# Mutating a minibinder against human MGME1

Target sequence: VPQNWFPIFNPERSDKPNASDPSVPLKIPLQRNVIPSVTRVLQQTMTKQQVFLLERWKQRMILELGEDGFKEYTSNVFLQGKRFHEALESILSPQETLKERDENLLKSGYIESVQHILKDVSGVRALESAVQHETLNYIGLLDCVAEYQGKLCVIDWKTSEKPKPFIQSTFDNPLQVVAYMGAMNHDTNYSFQVQCGLIVVAYKDGSPAHPHFMDAELCSQYWTKWLLRLEEYTEKKKNQ

Starting binder: SPERLEEIIRKLEEAVKLFEEGKIEEALDILWEVLEELLELIEETGDPELYEILLRVFEALELIDEGRPEEAIRILEEAIRRLEELIE

Backbone model:
Amino acid sequence: VPQNWFPIFNPERSDKPNASDPSVPLKIPLQRNVIPSVTRVLQQTMTKQQVFLLERWKQRMILELGEDGFKEYTSNVFLQGKRFHEALESILSPQETLKERDENLLKSGYIESVQHILKDVSGVRALESAVQHETLNYIGLLDCVAEYQGKLCVIDWKTSEKPKPFIQSTFDNPLQVVAYMGAMNHDTNYSFQVQCGLIVVAYKDGSPAHPHFMDAELCSQYWTKWLLRLEEYTEKKKNQ
Amino acid sequence: SPERLEEIIRKLEEAVKLFEEGKIEEALDILWEVLEELLELIEETGDPELYEILLRVFEALELIDEGRPEEAIRILEEAIRRLEELIE
């Protein structure tokens, strides 16, 4: 049980659309400061199982590709993920006009992979938007807030080279989603709240992406785990 | 240490039963708990057999994600037998 519990939802906020909501999705700029990001907290508090898997994977890849080949491989994976997120932001933006170069990004297997998910996404409220939790002192950059199959969700898009049909196989992704959700729900830059989450795992070969929907109860369960990871991070920094 | 090995065996038997019943997510939750306990025992004992069993449990997790549950179950059953030999 976390020592510094804080609620994920804000009873003073509605999860329903407001007639005066802006027609353009929110994009709050990320401000550099000294408080940690969600991804930094998670990376610094990896479980023993996660550390073991990562180190074993790294050792095997270096053995196969060499150190330079591994560096090139990881750089390419990062670039593909960046291009995927750029394409999705472009697709979901109501004011976006695609350039000819962006048309080649739409031929990506990852974009093909998510087409069936995108058909169910509507009412985009935020894209690539910063969130901050002033009380718990962390920041993040969420991918998307939109309705999925009629439910307003924080949506996180992921690329994977291996199938992730079960949420248990997505490692810390659920914690990332709920951390963004909790920050957004208490961030003064936002006037609404979100109670559901969605992780979408996309595949390079175009295979149908796996959605992992998180209702409010599941979000609350992962929120408790996020608070423990944040507490662990804070304790480690005190001892440095 | 025999008590902790017995608990791991019990959890693995429960996970196999859940896989057979099609309750995949519950079984996966148990396997992640088993992996945590195995890592703790390996740190305490340095036992290479526990390390090999750990690797087999990770292989089973991967097979589940690949849609190959029957192969995963056989690996977990082997892991149970190897753990039972350690208690002996």
């Amino acid at each position: 049980v976390p020592q510094n519990w804080f609620p994920i939802f804000n009873p003073e906020r509605s999860d329903k659309p407001n007639a005066s909501d802006p027609s353009v999705p929110l994009k709050i700029p990320l401000q550099r400061n000294v408080i940690p990001s969600v991804t930094r907290v998670l990376q610094q508090t990896m479980t023993k199982q996660q550390v073991f898997l990562l180190e074993r994977w790294k050792q095997r890849m270096i053995l196969e590709l060499g150190e330079d080949g591994f560096k090139e491989y990881t750089s390419n994976v990062f670039l593909q993920g960046k291009r995927f997120h750029e394409a999705l932001e472009s697709i979901l933006s109501p004011q976006e006009t695609l350039k000819e170069r962006d048309e080649n990004l739409l031929k990506s297997g990852y974009i093909e992979s998510v087409q069936h998910i995108l058909k169910d996404v509507s009412g985009v409220r935020a894209l690539e938007s910063a969130v901050q939790h002033e009380t718990l002192n962390y920041i993040g950059l969420l991918d998307c807030v939109a309705e999925y199959q009629g439910k307003l969700c924080v949506i996180d898009w992921k690329t994977s080279e291996k199938p992730k049909p079960f949420i248990q196989s997505t490692f810390d992704n659920p914690l990332q989603v709920v951390a963004y959700m909790g920050a957004m729900n208490h961030d003064t830059n936002y006037s609404f709240q979100v109670q559901c989450g969605l992780i979408v795992v996309a595949y390079k070969d175009g295979s149908p992406a796996h959605p992992h929907f998180m209702d409010a109860e599941l979000c609350s369960q992962y929120w408790t785990k996020w608070l423990l990871r944040l507490e662990e991070y804070t304790e480690k920094k005190k001892n440095q | 240490s025999p008590e902790r090995l017995e608990e791991i065996i019990r959890k693995l038997e429960e996970a196999v039963k859940l896989f057979e019943e099609g309750k995949i997510e519950e079984a996966l939750d148990i396997l992640w708990e088993v992996l945590e306990e195995l890592l703790e025992l390996i740190e305490e004992t340095g036992d290479p057999e526990l390390y090999e069993i750990l690797l087999r449990v990770f292989e089973a997790l991967e097979l589940i994600d690949e849609g190959r549950p029957e192969e995963a179950i056989r690996i977990l059953e082997e892991a149970i037998r190897r753990l039972e030999e350690l208690i002996e």

All structures and changes in binding described here came from computation, not experiment.

## 1. E25→Y + L28→I + E62→D

The binder's E25 touched target Q168, its L28 touched target F166 and Q168, and its E62 formed a salt bridge with target K162. The predicted effect of mutating all three was slightly detrimental, so the starting design remained the current lead. Y25 added contacts with target F166 and I167 and a backbone hydrogen bond with Q168, while I28 kept both partners. The shorter D62 scarcely reached K162, perhaps offsetting those gains.

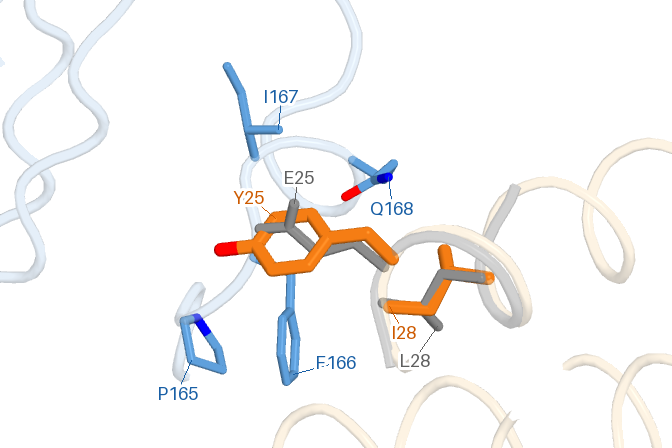
E25→Y + L28→I beside target F166, I167 and Q168, with old side chains gray, new ones orange and target residues blue. The close-ups each come from a single predicted structure, whose polar contacts are dashed; only those that persist from model to model count as bonds in the text.

## 2. L28→I + E62→D

This candidate repeated the mutations facing target F166, Q168 and K162 but kept E25. Modelled binding was slightly down against the current lead. I28 and D62 preserved the original contacts, but binder D29 lost its hydrogen bond to target Q168, a possible source of the decline.

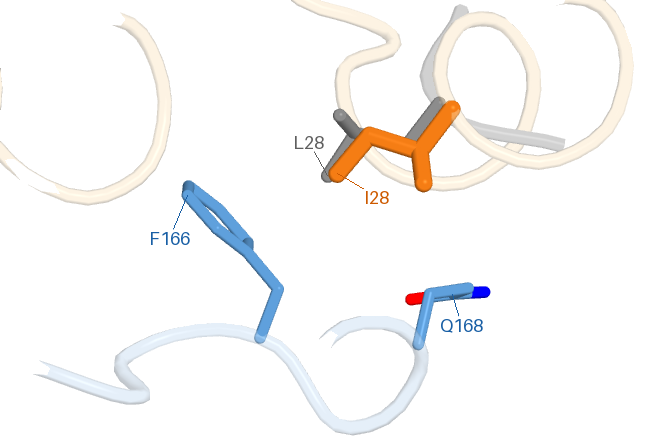
L28→I beside target F166 and Q168.

## 3. E59→W + E62→D

Binder E59 had no consistent partner, whereas E62 paired with target K162. Predicted affinity following these mutations turned out far lower, and the binder could not be placed reliably. Because E62→D had appeared in two much milder outcomes, the bulky tryptophan was the likelier cause.

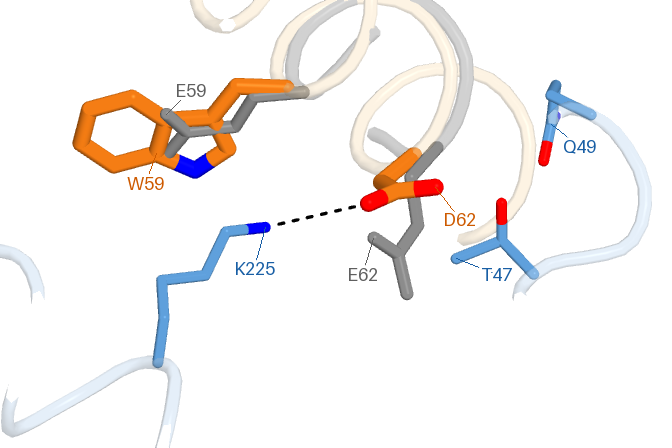
E59→W + E62→D, with the lead superimposed on the candidate, near target T47, Q49 and K225.

## 4. L55→Y + E62→D

Binder L55 lay against target F52 and R56, and E62 against target K162. The computed effect of replacing both was strongly detrimental. No dependable binding arrangement emerged. Tyrosine may have been too large for the space leucine occupied, although it was not tested alone.

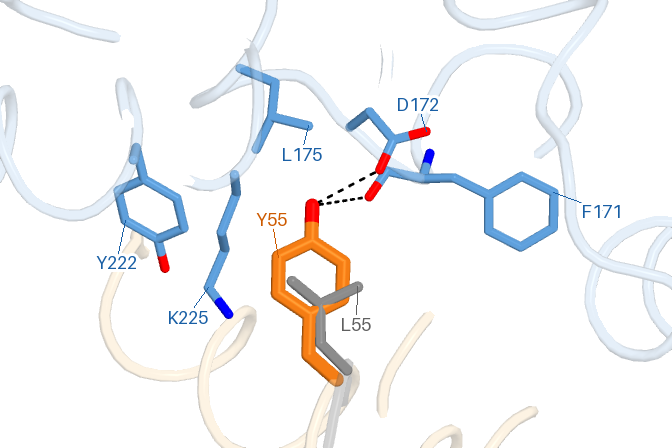
L55→Y, with the lead superimposed on the candidate, near target F171, L175 and Y222.

## 5. L54→M + F58→M + E59→D + E62→D + E66→Y

Binder L54 and F58 both met target F52, with F58 also reaching target L53. E59 was unpaired, E62 bridged to target K162, and E66 grazed target P163. With all five mutations, predicted binding was slightly up, making this the current lead. Both methionines preserved the hydrophobic contacts, D59 stayed unpaired, D62 kept the bridge, and Y66 settled against P163, while binder E36 left target Q49. Aromatic rings often pack well on proline, but no single mutation could be credited.

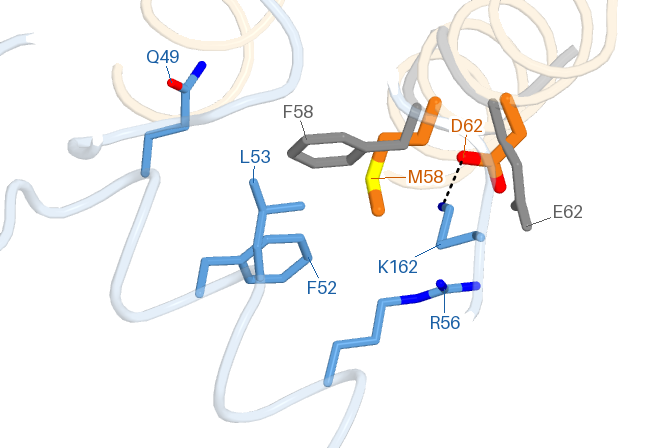
F58→M + E62→D beside target F52, L53 and K162.

## 6. L39→V + M54→L

Binder L39 spanned target K48, Q49 and F52, the last shared with binder M54. Modelled affinity after the two mutations turned out slightly lower. L54 still reached F52, but the shorter V39 did not. Binder E36 regained Q49, whereas binder W32 lost its packing and backbone hydrogen bond there. Valine was probably too small to cover this patch.

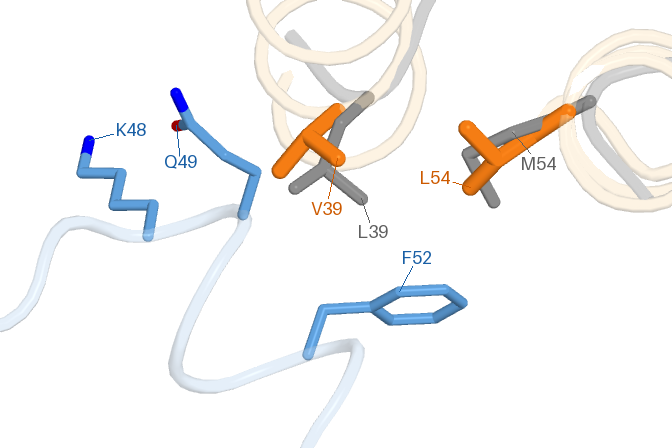
L39→V + M54→L beside target K48, Q49 and F52.

## 7. M54→I + M58→I + Y66→E

The two binder methionines together covered target F52 and L53, and Y66 rested on target P163. The predicted effect of replacing them was favorable, and this candidate became the current lead. The isoleucines kept the same partners, while E66 largely released P163. Binder W32 gained a hydrogen bond to the backbone of target Q168, and binder L35 and E36 engaged target Q49. Less flexible, branched side chains may have seated the helices better.

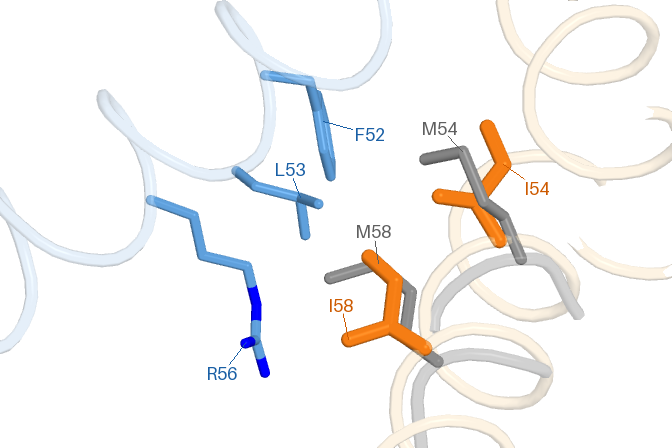
M54→I + M58→I beside target F52, L53 and R56.

## 8. W32→M + I58→Y

Binder W32 contacted target Q49, L53, F171 and the Q168 backbone, while I58 met target F52 and L53. With both replaced, computed binding was down against the current lead. Y58 retained its partners. M32 kept a backbone hydrogen bond with Q49 and touched Q168, but lost the tryptophan's three packing partners and its bond to Q168. Gains at binder E25 and L55 apparently could not replace the broad indole ring.

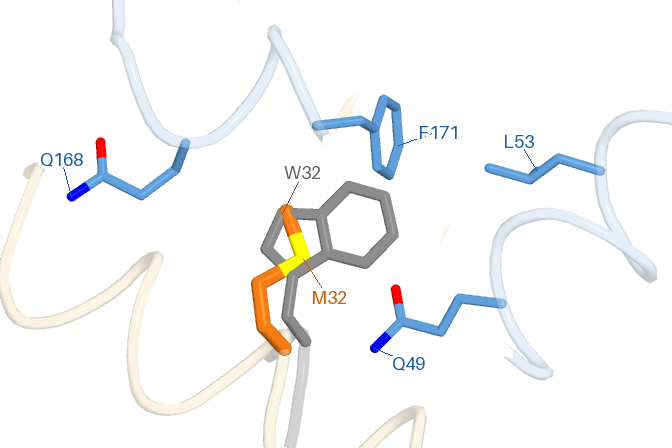
W32→M among target Q49, L53, Q168 and F171.

## 9. I54→L

Binder I54 leaned on target F52. Predicted affinity following its mutation was essentially unchanged, and the current lead stood. Leucine made the same contact, suggesting that either isomer fitted. Elsewhere, binder E40 gained a salt bridge with target K48, while binder W32 lost its bond to target Q168 and binder L35 left target Q49.

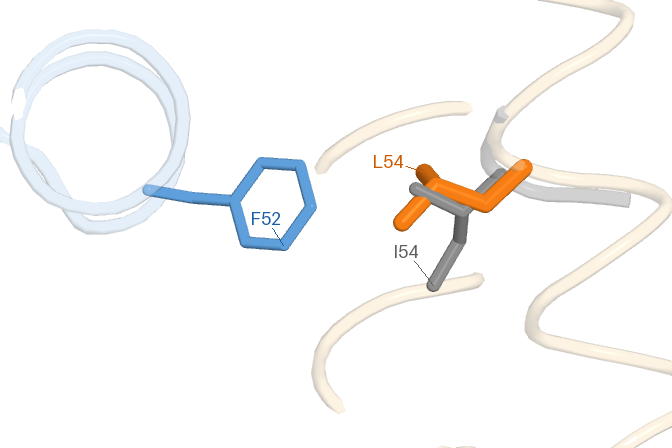
I54→L beside target F52.

## 10. E66→Y

Binder E66 only brushed target P163. The modelled effect of tyrosine here was about neutral, so it was not kept. The ring again lay on P163, but that contact seemed worth little. This pointed to the isoleucine pair as the source of the gain in candidate 7.

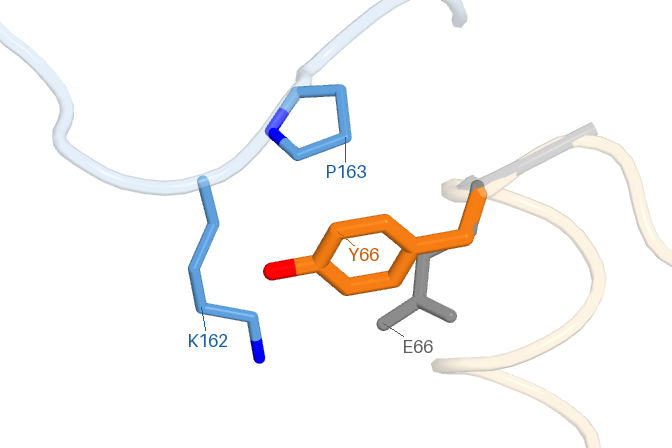
E66→Y beside target K162 and P163.

## 11. L35→M + L39→I

In the current lead, L35 touched target Q49, and L39 touched target Q49 and F52. With both mutations, predicted binding was up, and the pair was carried forward. M35 extended to target L53, I39 added target K48, and binder E40 formed a salt bridge with that lysine. Fuller coverage of this target helix probably accounted for the gain.

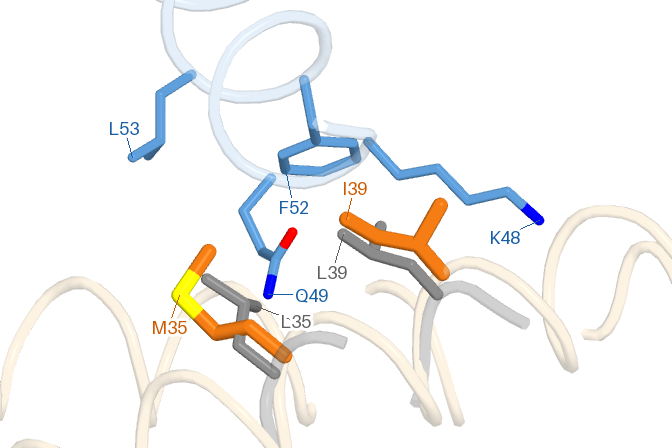
L35→M + L39→I beside target K48, Q49, F52 and L53.

## 12. I24→V + E36→K + E40→D + I54→Y

These four binder residues contacted target F166, Q49, K48 and F52, respectively. Computed affinity following the mutations turned out far lower, with no trustworthy placement of the binder. A new positive charge and a shortened acid near K48 could have contributed, as could crowding at F52, but the causes could not be separated.

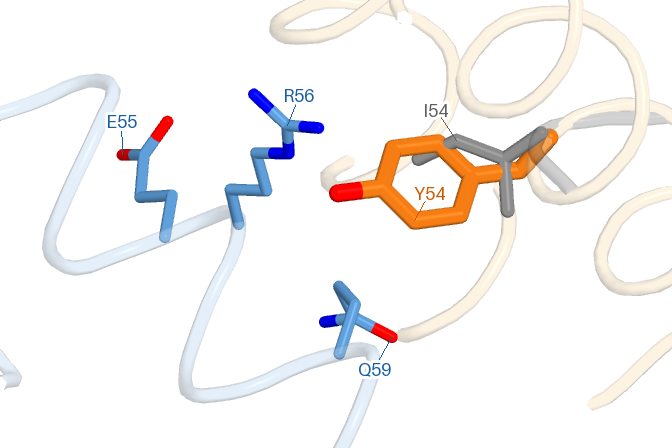
I54→Y, with the lead superimposed on the candidate, near target E55, R56 and Q59.

## 13. E52→L + I54→L + L61→W

Binder E52 and L61 had no persistent target contacts, while I54 met target F52. The predicted effect of the three mutations was severely detrimental, and the geometry of the complex became uncertain. Since I54→L had been neutral earlier, suspicion fell on the lost charge or the added tryptophan bulk.

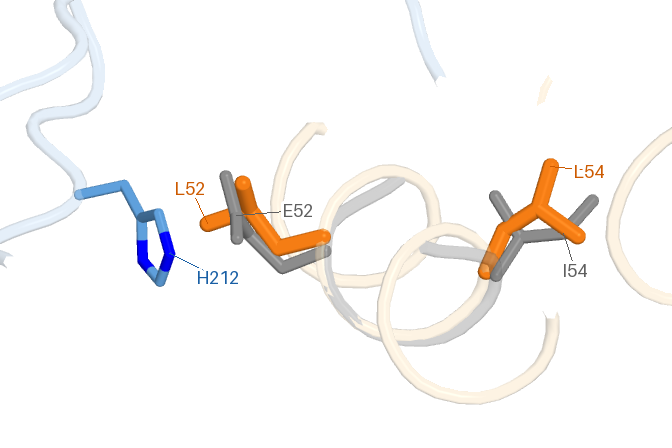
E52→L + I54→L, with the lead superimposed on the candidate, near target H212.

## 14. E52→L + I54→L + I58→V + L61→W

This candidate repeated the previous three mutations and also shortened binder I58, which touched target F52 and L53. Modelled binding was up against the current lead, and all four were adopted. W61 lay against target Q168 and hydrogen-bonded to target S169. V58 retained only L53, L54 kept F52, and binder L52 remained free. Binder W32 also reached target Q50.

Only one methylene group at position 58 separated this design from candidate 13. Positions 58 and 61 lie about a helical turn apart, so valine plausibly made room for the tryptophan.

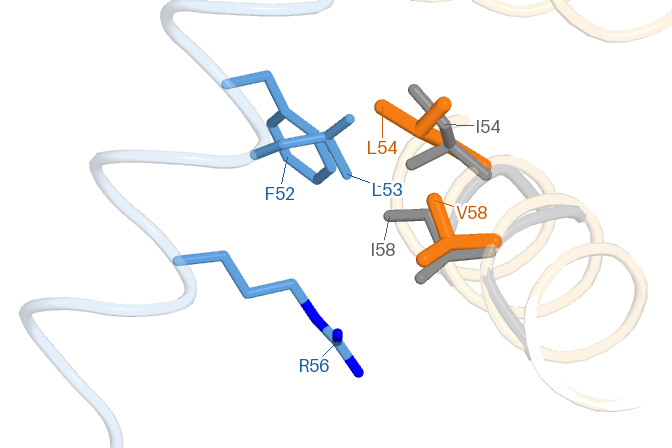
I54→L + I58→V beside target F52, L53 and R56.

## 15. L55→I

Binder L55 rested on target F52 and R56. Predicted affinity following the mutation turned out about the same, and leucine was retained. Isoleucine kept both contacts, as might be expected from its similar size. A new contact between binder D65 and target P163 brought no evident benefit.

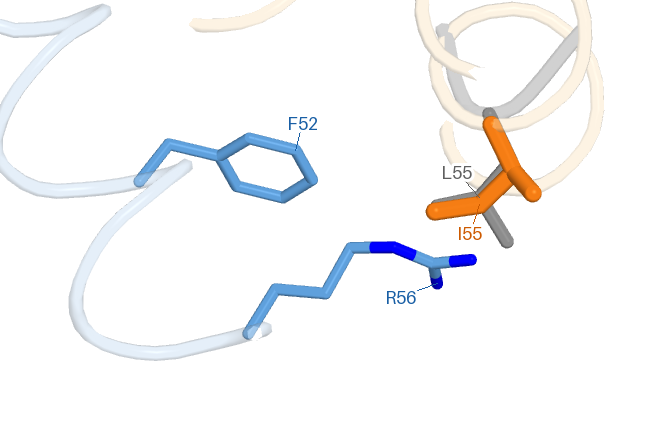
L55→I beside target F52 and R56.

## The final design and the target's preferences

Candidate 14 was the best overall, with a confidently modelled interface and far better predicted binding than the start. Its net mutations were L35→M + L39→I + E52→L + F58→V + E59→D + L61→W + E62→D.

Final binder: SPERLEEIIRKLEEAVKLFEEGKIEEALDILWEVMEELIELIEETGDPELYLILLRVVDAWDLIDEGRPEEAIRILEEAIRRLEELIE

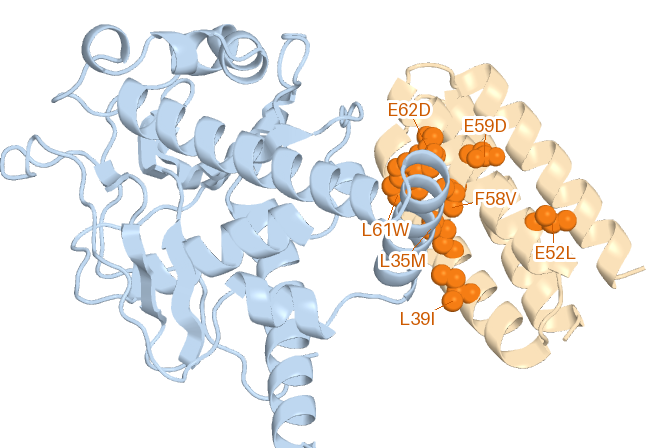
The final complex, with the target pale blue, the binder pale orange and side chains differing from the start as orange spheres.

The predictions favored hydrophobic coverage of the target helix bearing Q49, F52 and L53. On the binder, this meant tryptophan at 32, methionine at 35 together with isoleucine at 39, and aliphatic residues at 54, 55 and 58. Leucine and isoleucine served about equally at 54 and 55.

At the target's P165–S169 patch, the best model placed binder I24 and L28 on F166 and used binder D29, W61 and D65 for hydrogen bonds to Q168 and S169. Tryptophan at 61 was favored only alongside the smaller valine at 58. Acidic binder residues completed the interface, with E40 and E43 pairing with target K48, and D59 with target R56.

The predictions disfavored candidates that reduced side-chain size at 32 or 39, or that placed large aromatics at 54, 55 or 59, although each of these mutations was tested only in combination with others.